# Minibinder variants against a Nocardia testacea histidine phosphatase family protein

Target sequence: MIMIRHGATGDHARDDIQGPGGGPGLSPRGYRQALGVANRLVIGQEAISAVYSTPLTSAVQTARLIATALHLPLSYDLPAPDRTSHPDSVEPRSAEVRQMGECLERIIERHPGETVILVCHRASIIAAELYFRPAPLESATGAVDHAGITEWECVPVENPEPRLRRWQRLRHNDIAHRMFDALGE

Starting binder sequence: SLEAELRRLRREWRRLDEIIREIEERSKELGDYSPEIDRRHDYYFDLMIEVTDKILEVLGEIVAERRRQ

This is the structural model for those sequences.
Amino acid sequence: MIMIRHGATGDHARDDIQGPGGGPGLSPRGYRQALGVANRLVIGQEAISAVYSTPLTSAVQTARLIATALHLPLSYDLPAPDRTSHPDSVEPRSAEVRQMGECLERIIERHPGETVILVCHRASIIAAELYFRPAPLESATGAVDHAGITEWECVPVENPEPRLRRWQRLRHNDIAHRMFDALGE
Amino acid sequence: SLEAELRRLRREWRRLDEIIREIEERSKELGDYSPEIDRRHDYYFDLMIEVTDKILEVLGEIVAERRRQ
């Protein structure tokens, strides 16, 4: 499972492709970031079966670029984070953590043995971490940058109760594609 | 060929990106965002998005061909 934070928003944001949940679109910087991660995924030849997005405009625009480049189906089934949250408010509420976790479990059941992409927000990535690591960690999750990749793998268990799935984080906030131009030349 | 078309599109994309970055850099130096600078930025950003859509279409065709093999 590959989670990607949408590209940067801001001035000169597009409004021609809007997500059903609304919100600001990608800036030119955000488009560069989204194209960069899309190119990285094509070049990496990753075996990906689907793209999921939140319904917010910046995530939809980022996910559309990725899904088009990979020739994959796209859906808007991910829960949107609380739009009243301050950008520096790092902790999703318990209900948001539970809602994200339940959504992730449904997606995994649809895609047994497959890799999917989830285009989401900083709060979404923190909520997934809190769900997969139930231990009371301090609230500090490392940086979650625009177009950063956080990847989780479901580890097989001998006695599979649905709530007892184990998850391993393979990478967190991988921004290597941002170190090169968006086209990789 | 798809590869040749992709190379042409990537050159055009880089040209547009250079123009946009130059506009953004000049706007930072002046400290003000004028309506003229905003319109010029929006014009080139719309062109870059059109070229991006074409790049994505070509990439999707390449990926689709890989999967048939």
């Amino acid at each position: 499972m590959i989670m990607i934070r949408h590209g940067a928003t801001g001035d000169h944001a597009r409004d021609d492709i809007q997500g059903p949940g609304g919100g600001p679109g990608l800036s030119p910087r955000g488009y560069r970031q989204a194209l960069g991660v899309a190119n990285r995924l094509v070049i990496g030849q990753e075996a990906i079966s689907a793209v999921y997005s939140t319904p917010l405009t910046s995530a939809v625009q980022t996910a559309r670029l990725i899904a088009t480049a990979l020739h994959l189906p796209l859906s808007y089934d991910l829960p949107a984070p609380d739009r009243t949250s301050h950008p520096d408010s790092v902790e999703p509420r318990s209900a948001e953590v539970r809602q994200m976790g339940e959504c992730l479990e449904r997606i995994i059941e649809r895609h047994p043995g497959e890799t999917v992409i989830l285009v989401c927000h900083r709060a979404s990535i923190i909520a997934a971490e809190l769900y997969f690591r139930p231990a009371p960690l301090e609230s500090a999750t490392g940086a979650v940058d625009h177009a950063g990749i956080t990847e989780w793998e479901c580890v097989p268990v001998e006695n599979p109760e649905p709530r007892l799935r184990r998850w391993q984080r393979l990478r967190h906030n991988d921004i290597a594609h941002r170190m090169f131009d968006a086209l990789g030349e | 060929s798809l590869e040749a078309e992709l190379r042409r599109l990537r050159r055009e994309w880089r040209r547009l990106d250079e123009i946009i970055r130059e506009i953004e850099e000049r706007s930072k130096e002046l400290g003000d965002y004028s309506p003229e600078i905003d319109r010029r930025h929006d014009y080139y950003f719309d062109l870059m998005i059109e070229v991006t859509d074409k790049i994505l279409e070509v990439l999707g065709e390449i990926v689709a061909e890989r999967r048939r093999q």

All structures and binding outcomes described here are computed, and none has been measured.

Variant 1. The change is D38E in helix 2 of the binder, where the aspartate rests against H12 in a target loop. It is computed to be neutral, so the starting design remains the baseline. The longer glutamate forms a hydrogen bond with H12, which apparently offers little over the original contact.

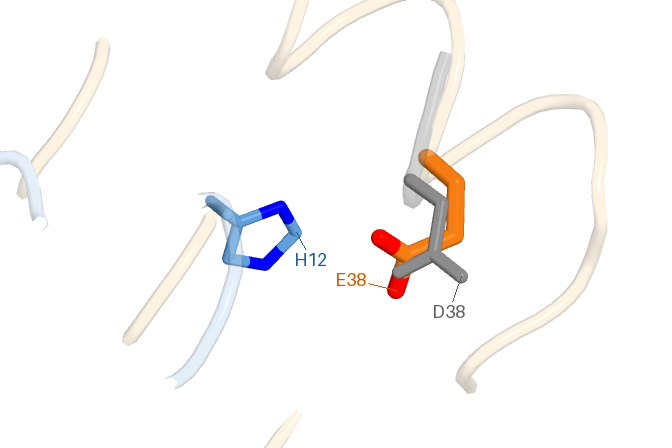
Binder change D38E beside target H12, with the old side chain in gray, the new one in orange and the target in blue. Each close-up shows one of several predicted models, with close polar atoms joined by dashes; a bond that most other predictions lack is treated as absent in the text.

Variant 2. F45V replaces a helix 2 phenylalanine that lies against target H12, R14, S27, P28 and Y31. The result is computed to be strongly unfavorable, and F45 stays. The binder cannot be placed reliably on the target, so no new contacts can be described. A small, branched valine probably cannot cover the surface that the ring occupies.

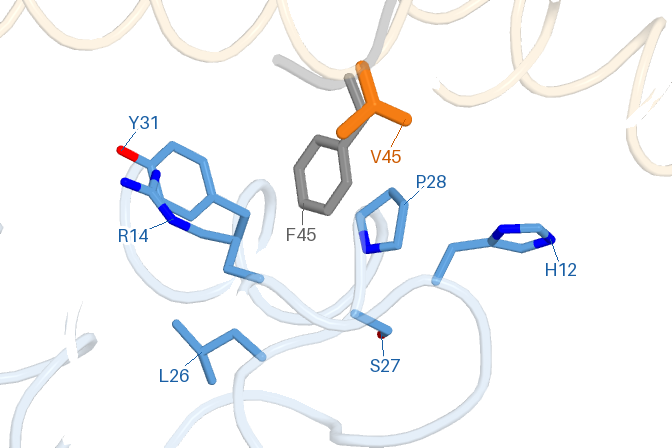
Binder change F45V with target H12, R14, L26, S27, P28 and Y31.

Variant 3. In helix 1, R10K alters an arginine that hydrogen-bonds to target N39 and touches target L183. Predicted binding is about the same, and the baseline stands. Lysine keeps the L183 contact but loses the hydrogen bond, while binder T52 and L59 pick up target Y31 and V42, respectively. Either the bond matters little or these gains offset it.

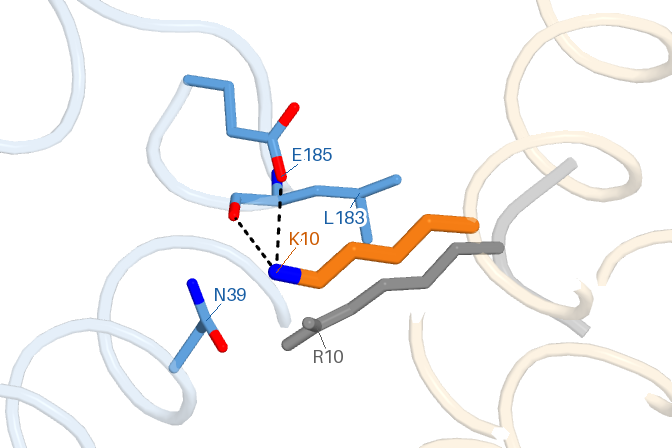
Binder change R10K near target N39, L183 and E185.

Variant 4. H41Q swaps out a helix 2 histidine that hydrogen-bonds to target H12 and sits against both H12 and P28. This is computed to be neutral and is not carried forward. Glutamine preserves the H12 interactions but loses P28, and binder T52 gains target Y31. The amide seems an adequate polar substitute for the ring.

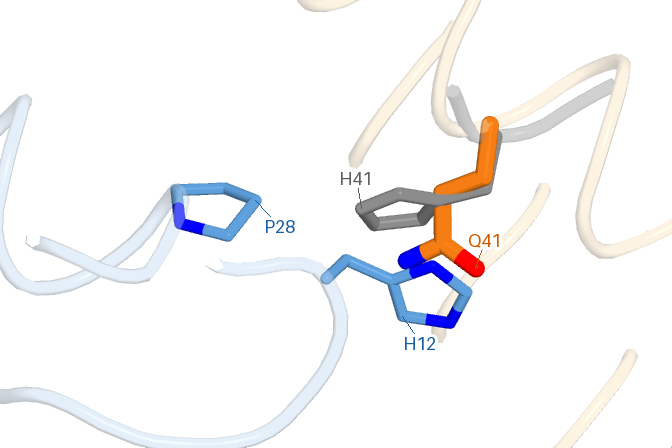
Binder change H41Q alongside target H12 and P28.

Variant 5. L59M changes a helix 2 leucine in contact with target A69. The change is computed to be favorable and enters the baseline. Methionine still touches A69 and also reaches target N39, suggesting that its longer, flexible chain follows this helical surface better.

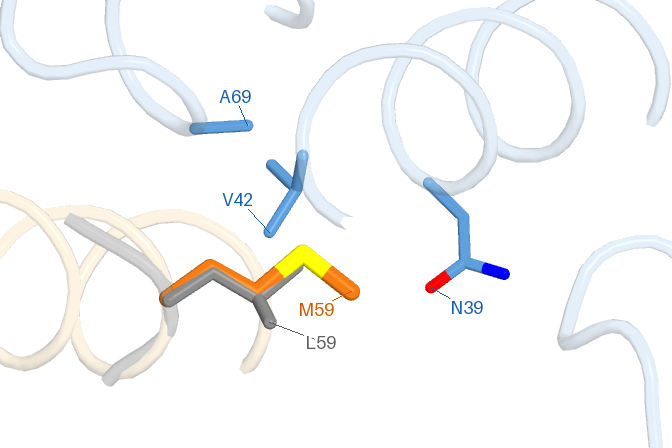
Binder change L59M with target N39, V42 and A69.

Variant 6. F45H puts histidine in place of the helix 2 phenylalanine, which in this baseline meets target R14, S27, P28 and Y31. Computed to be unfavorable, it is dropped. Histidine retains R14, P28 and Y31 but loses S27, and binder D17 and R21 no longer lie against target R32. A smaller, more polar ring probably fills the site less well.

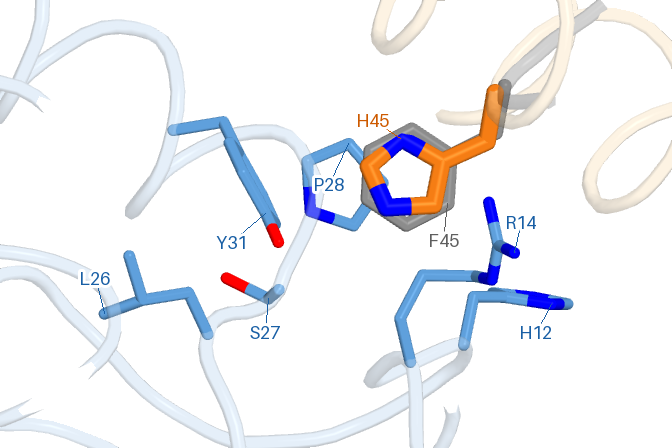
Binder change F45H among target H12, R14, L26, S27, P28 and Y31.

Variant 7. R21S replaces a helix 1 arginine that touches target R32, with their positive charges close together. The outcome is computed to be favorable, so the baseline now carries L59M and R21S. Serine only grazes R32, while binder I20 gains target P28 and binder R66 hydrogen-bonds to the backbone of target V42. Relief of charge repulsion is the likely benefit.

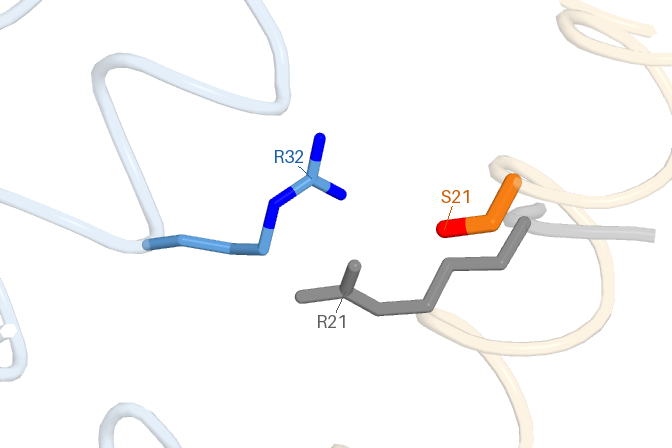
Binder change R21S beside target R32.

Variant 8. F45Y adds a hydroxyl to the helix 2 ring that contacts target H12, R14, S27, P28 and Y31. The addition is computed to be unfavorable, and the baseline keeps phenylalanine. Tyrosine loses H12 and S27. Binder D42 also loses its salt bridge to target R14 and binder I20 leaves P28, although binder T52 gains target L35. The site may be unable to accept the hydroxyl without shifting nearby contacts.

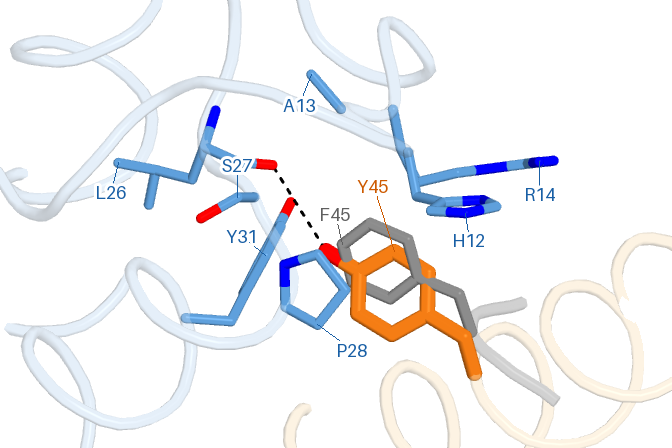
Binder change F45Y with target H12, A13, R14, L26, S27, P28 and Y31.

Variant 9. With F45M, a flexible chain replaces the same ring against target H12, R14, S27, P28 and Y31. This variant is computed to be strongly unfavorable and is set aside. Methionine touches only P28, and the salt bridge from binder D42 to target R14 disappears. New contacts from binder R10 to the target L183 backbone and from binder T52 to target L35 do not compensate. Since histidine and tyrosine cost less than valine and methionine, a flat aromatic shape appears to matter beyond hydrophobicity alone.

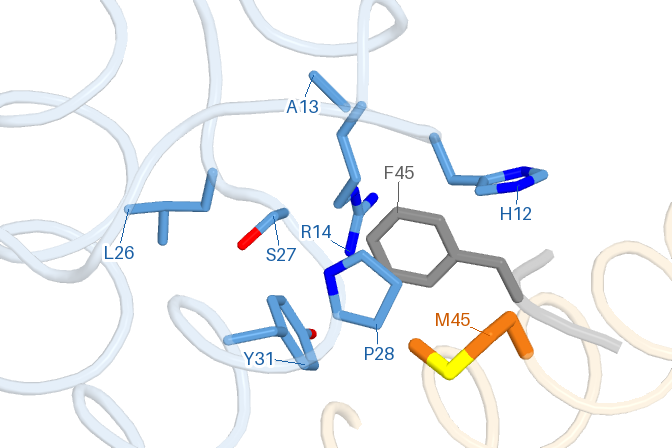
Binder change F45M among target H12, A13, R14, L26, S27, P28 and Y31.

Variant 10. D42Y changes a helix 2 aspartate that hydrogen-bonds to target H12 and forms a salt bridge with target R14. The effect is computed to be unfavorable, so D42 is retained. Tyrosine leans on H12 without either polar interaction, and binder I20 and H41 lose target P28. Binder D38 gains a hydrogen bond to H12 and binder T52 meets target L35, but a bulky, uncharged ring probably suits this basic loop less than a carboxylate does.

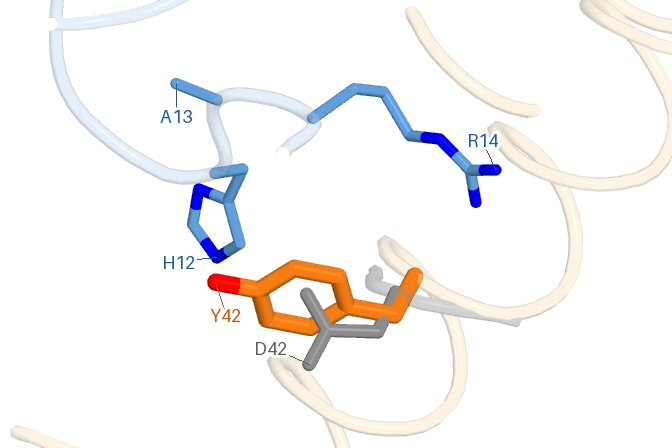
Binder change D42Y near target H12, A13 and R14.

Variant 11. Further along helix 2, D53A replaces an aspartate that forms a salt bridge with target R64. It is computed to be strongly unfavorable, leaving the baseline as it is. Alanine makes no lasting target contact, and binder R66 loses its hydrogen bond to the backbone of target V42. Loss of the polar partner for R64 is the likely cause.

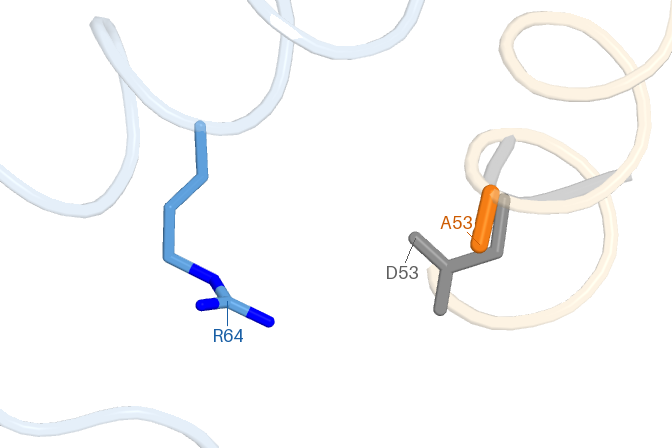
Binder change D53A beside target R64.

Variant 12. R67L alters an arginine near the end of helix 2 that hydrogen-bonds to the backbone of target L70 and H71. The substitution is computed to be strongly unfavorable and is not kept. Leucine finds no stable partner, and binder M59 and R66 both lose contact with target V42. Arginine probably anchors this end of the helix through bonds that a hydrocarbon side chain cannot make.

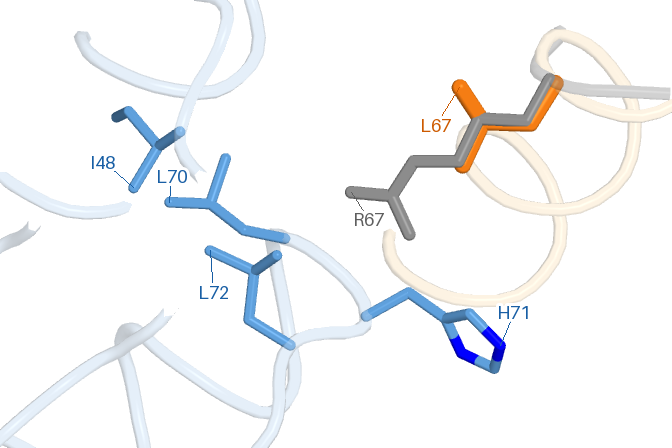
Binder change R67L with target I48, L70, H71 and L72.

Variant 13. D53S puts serine in place of the helix 2 aspartate paired with target R64. The change is computed to be unfavorable, and D53 remains. Serine has no consistent target contact. Binder R66 again loses its bond to target V42, while binder L56 gains target L35. Both replacements at position 53 point to a role for the negative charge, though the contacts do not clearly explain why serine costs less than alanine.

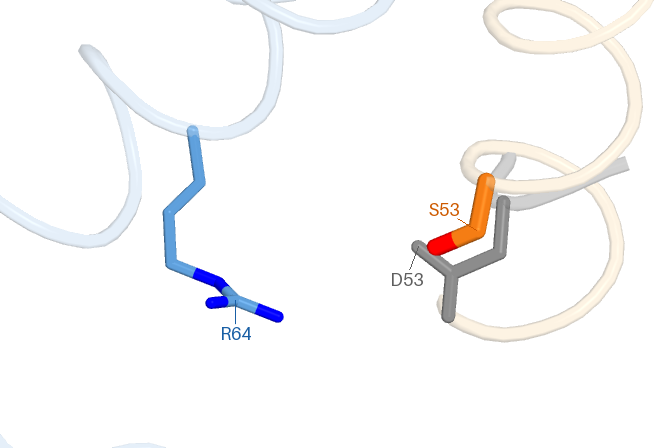
Binder change D53S beside target R64.

Variant 14. In helix 1, E24Q converts a glutamate that forms a salt bridge with target R32 into its amide. This is computed to be unfavorable, and the baseline is unchanged. Glutamine only brushes target P28 and R32, binder I20 loses P28, and binder D42 separates from target R14. Because the two side chains are similar in size, the missing charge is the likely reason.

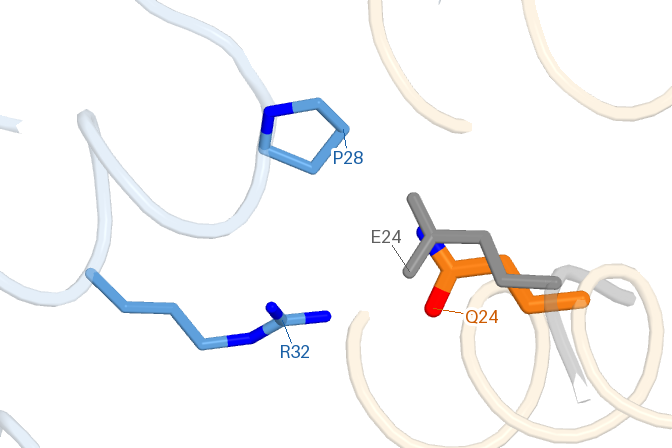
Binder change E24Q near target P28 and R32.

Variant 15. L56V shortens a helix 2 leucine that sits against target L65, T68 and A69. The variant is computed to be favorable and becomes the baseline. Valine keeps the same partners, while binder T52 gains target L35 and binder E57 gains T68. Binder M59 and R66 lose their contacts with target V42. The smaller side chain may let the middle of the helix settle closer to the target.

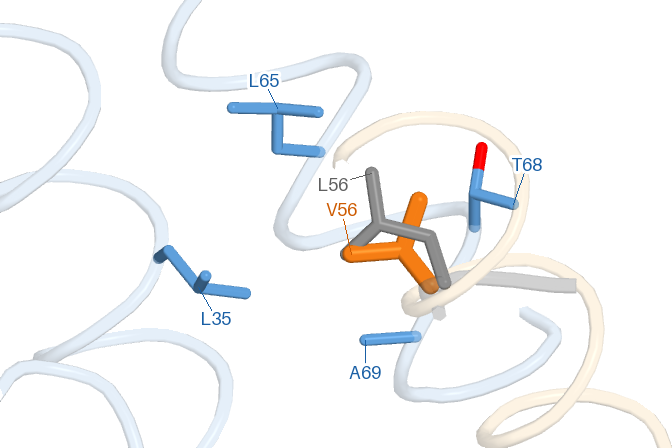
Binder change L56V with target L35, L65, T68 and A69.

The best design overall carries R21S, L56V and L59M. Together these changes are computed to be strongly favorable relative to the start, and the interface is predicted with confidence.

Final binder sequence: SLEAELRRLRREWRRLDEIISEIEERSKELGDYSPEIDRRHDYYFDLMIEVTDKIVEVMGEIVAERRRQ

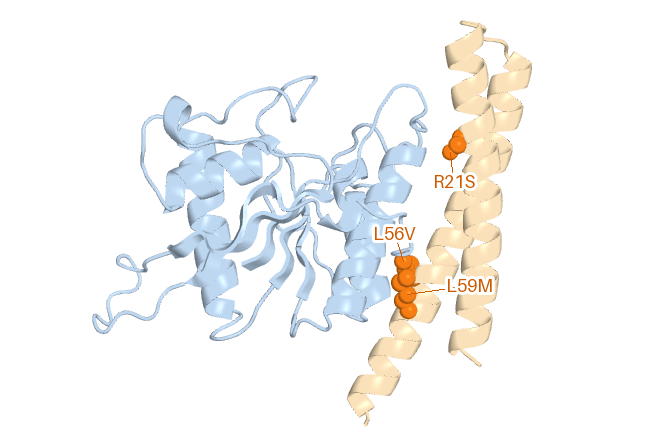
The whole final complex, with the target in pale blue, the binder in pale orange and the side chains that differ from the start as orange spheres.

On binder helix 2, the predictions favor phenylalanine at position 45, against target R14, S27, P28 and Y31. They also favor a compact hydrophobic valine at 56 against target L65, T68 and A69, a flexible methionine at 59 reaching target N39, and an arginine at 67 that bonds to the target backbone. Aspartate is preferred at binder positions 42 and 53, with a caveat: their salt bridges are not among the final model's contacts, where binder D46 pairs with target R14.

On helix 1, the predictions favor an acidic setting for target R32, supplied by binder D17 and E24, with a small, uncharged serine at 21 that hydrogen-bonds to R32 in the final model. Binder W13 lies against target R32, L35, A182 and L183, and binder R14 pairs with target D181 and E185, but no variant tests binder positions 13, 14 or 17. Binder positions 10, 38 and 41 tolerate the conservative changes tried. For predicted binding, the things to avoid are a positive charge at 21, loss of the acids at 24, 42 or 53, a hydrophobic replacement at 67, and a polar ring or, especially, a nonaromatic side chain at 45.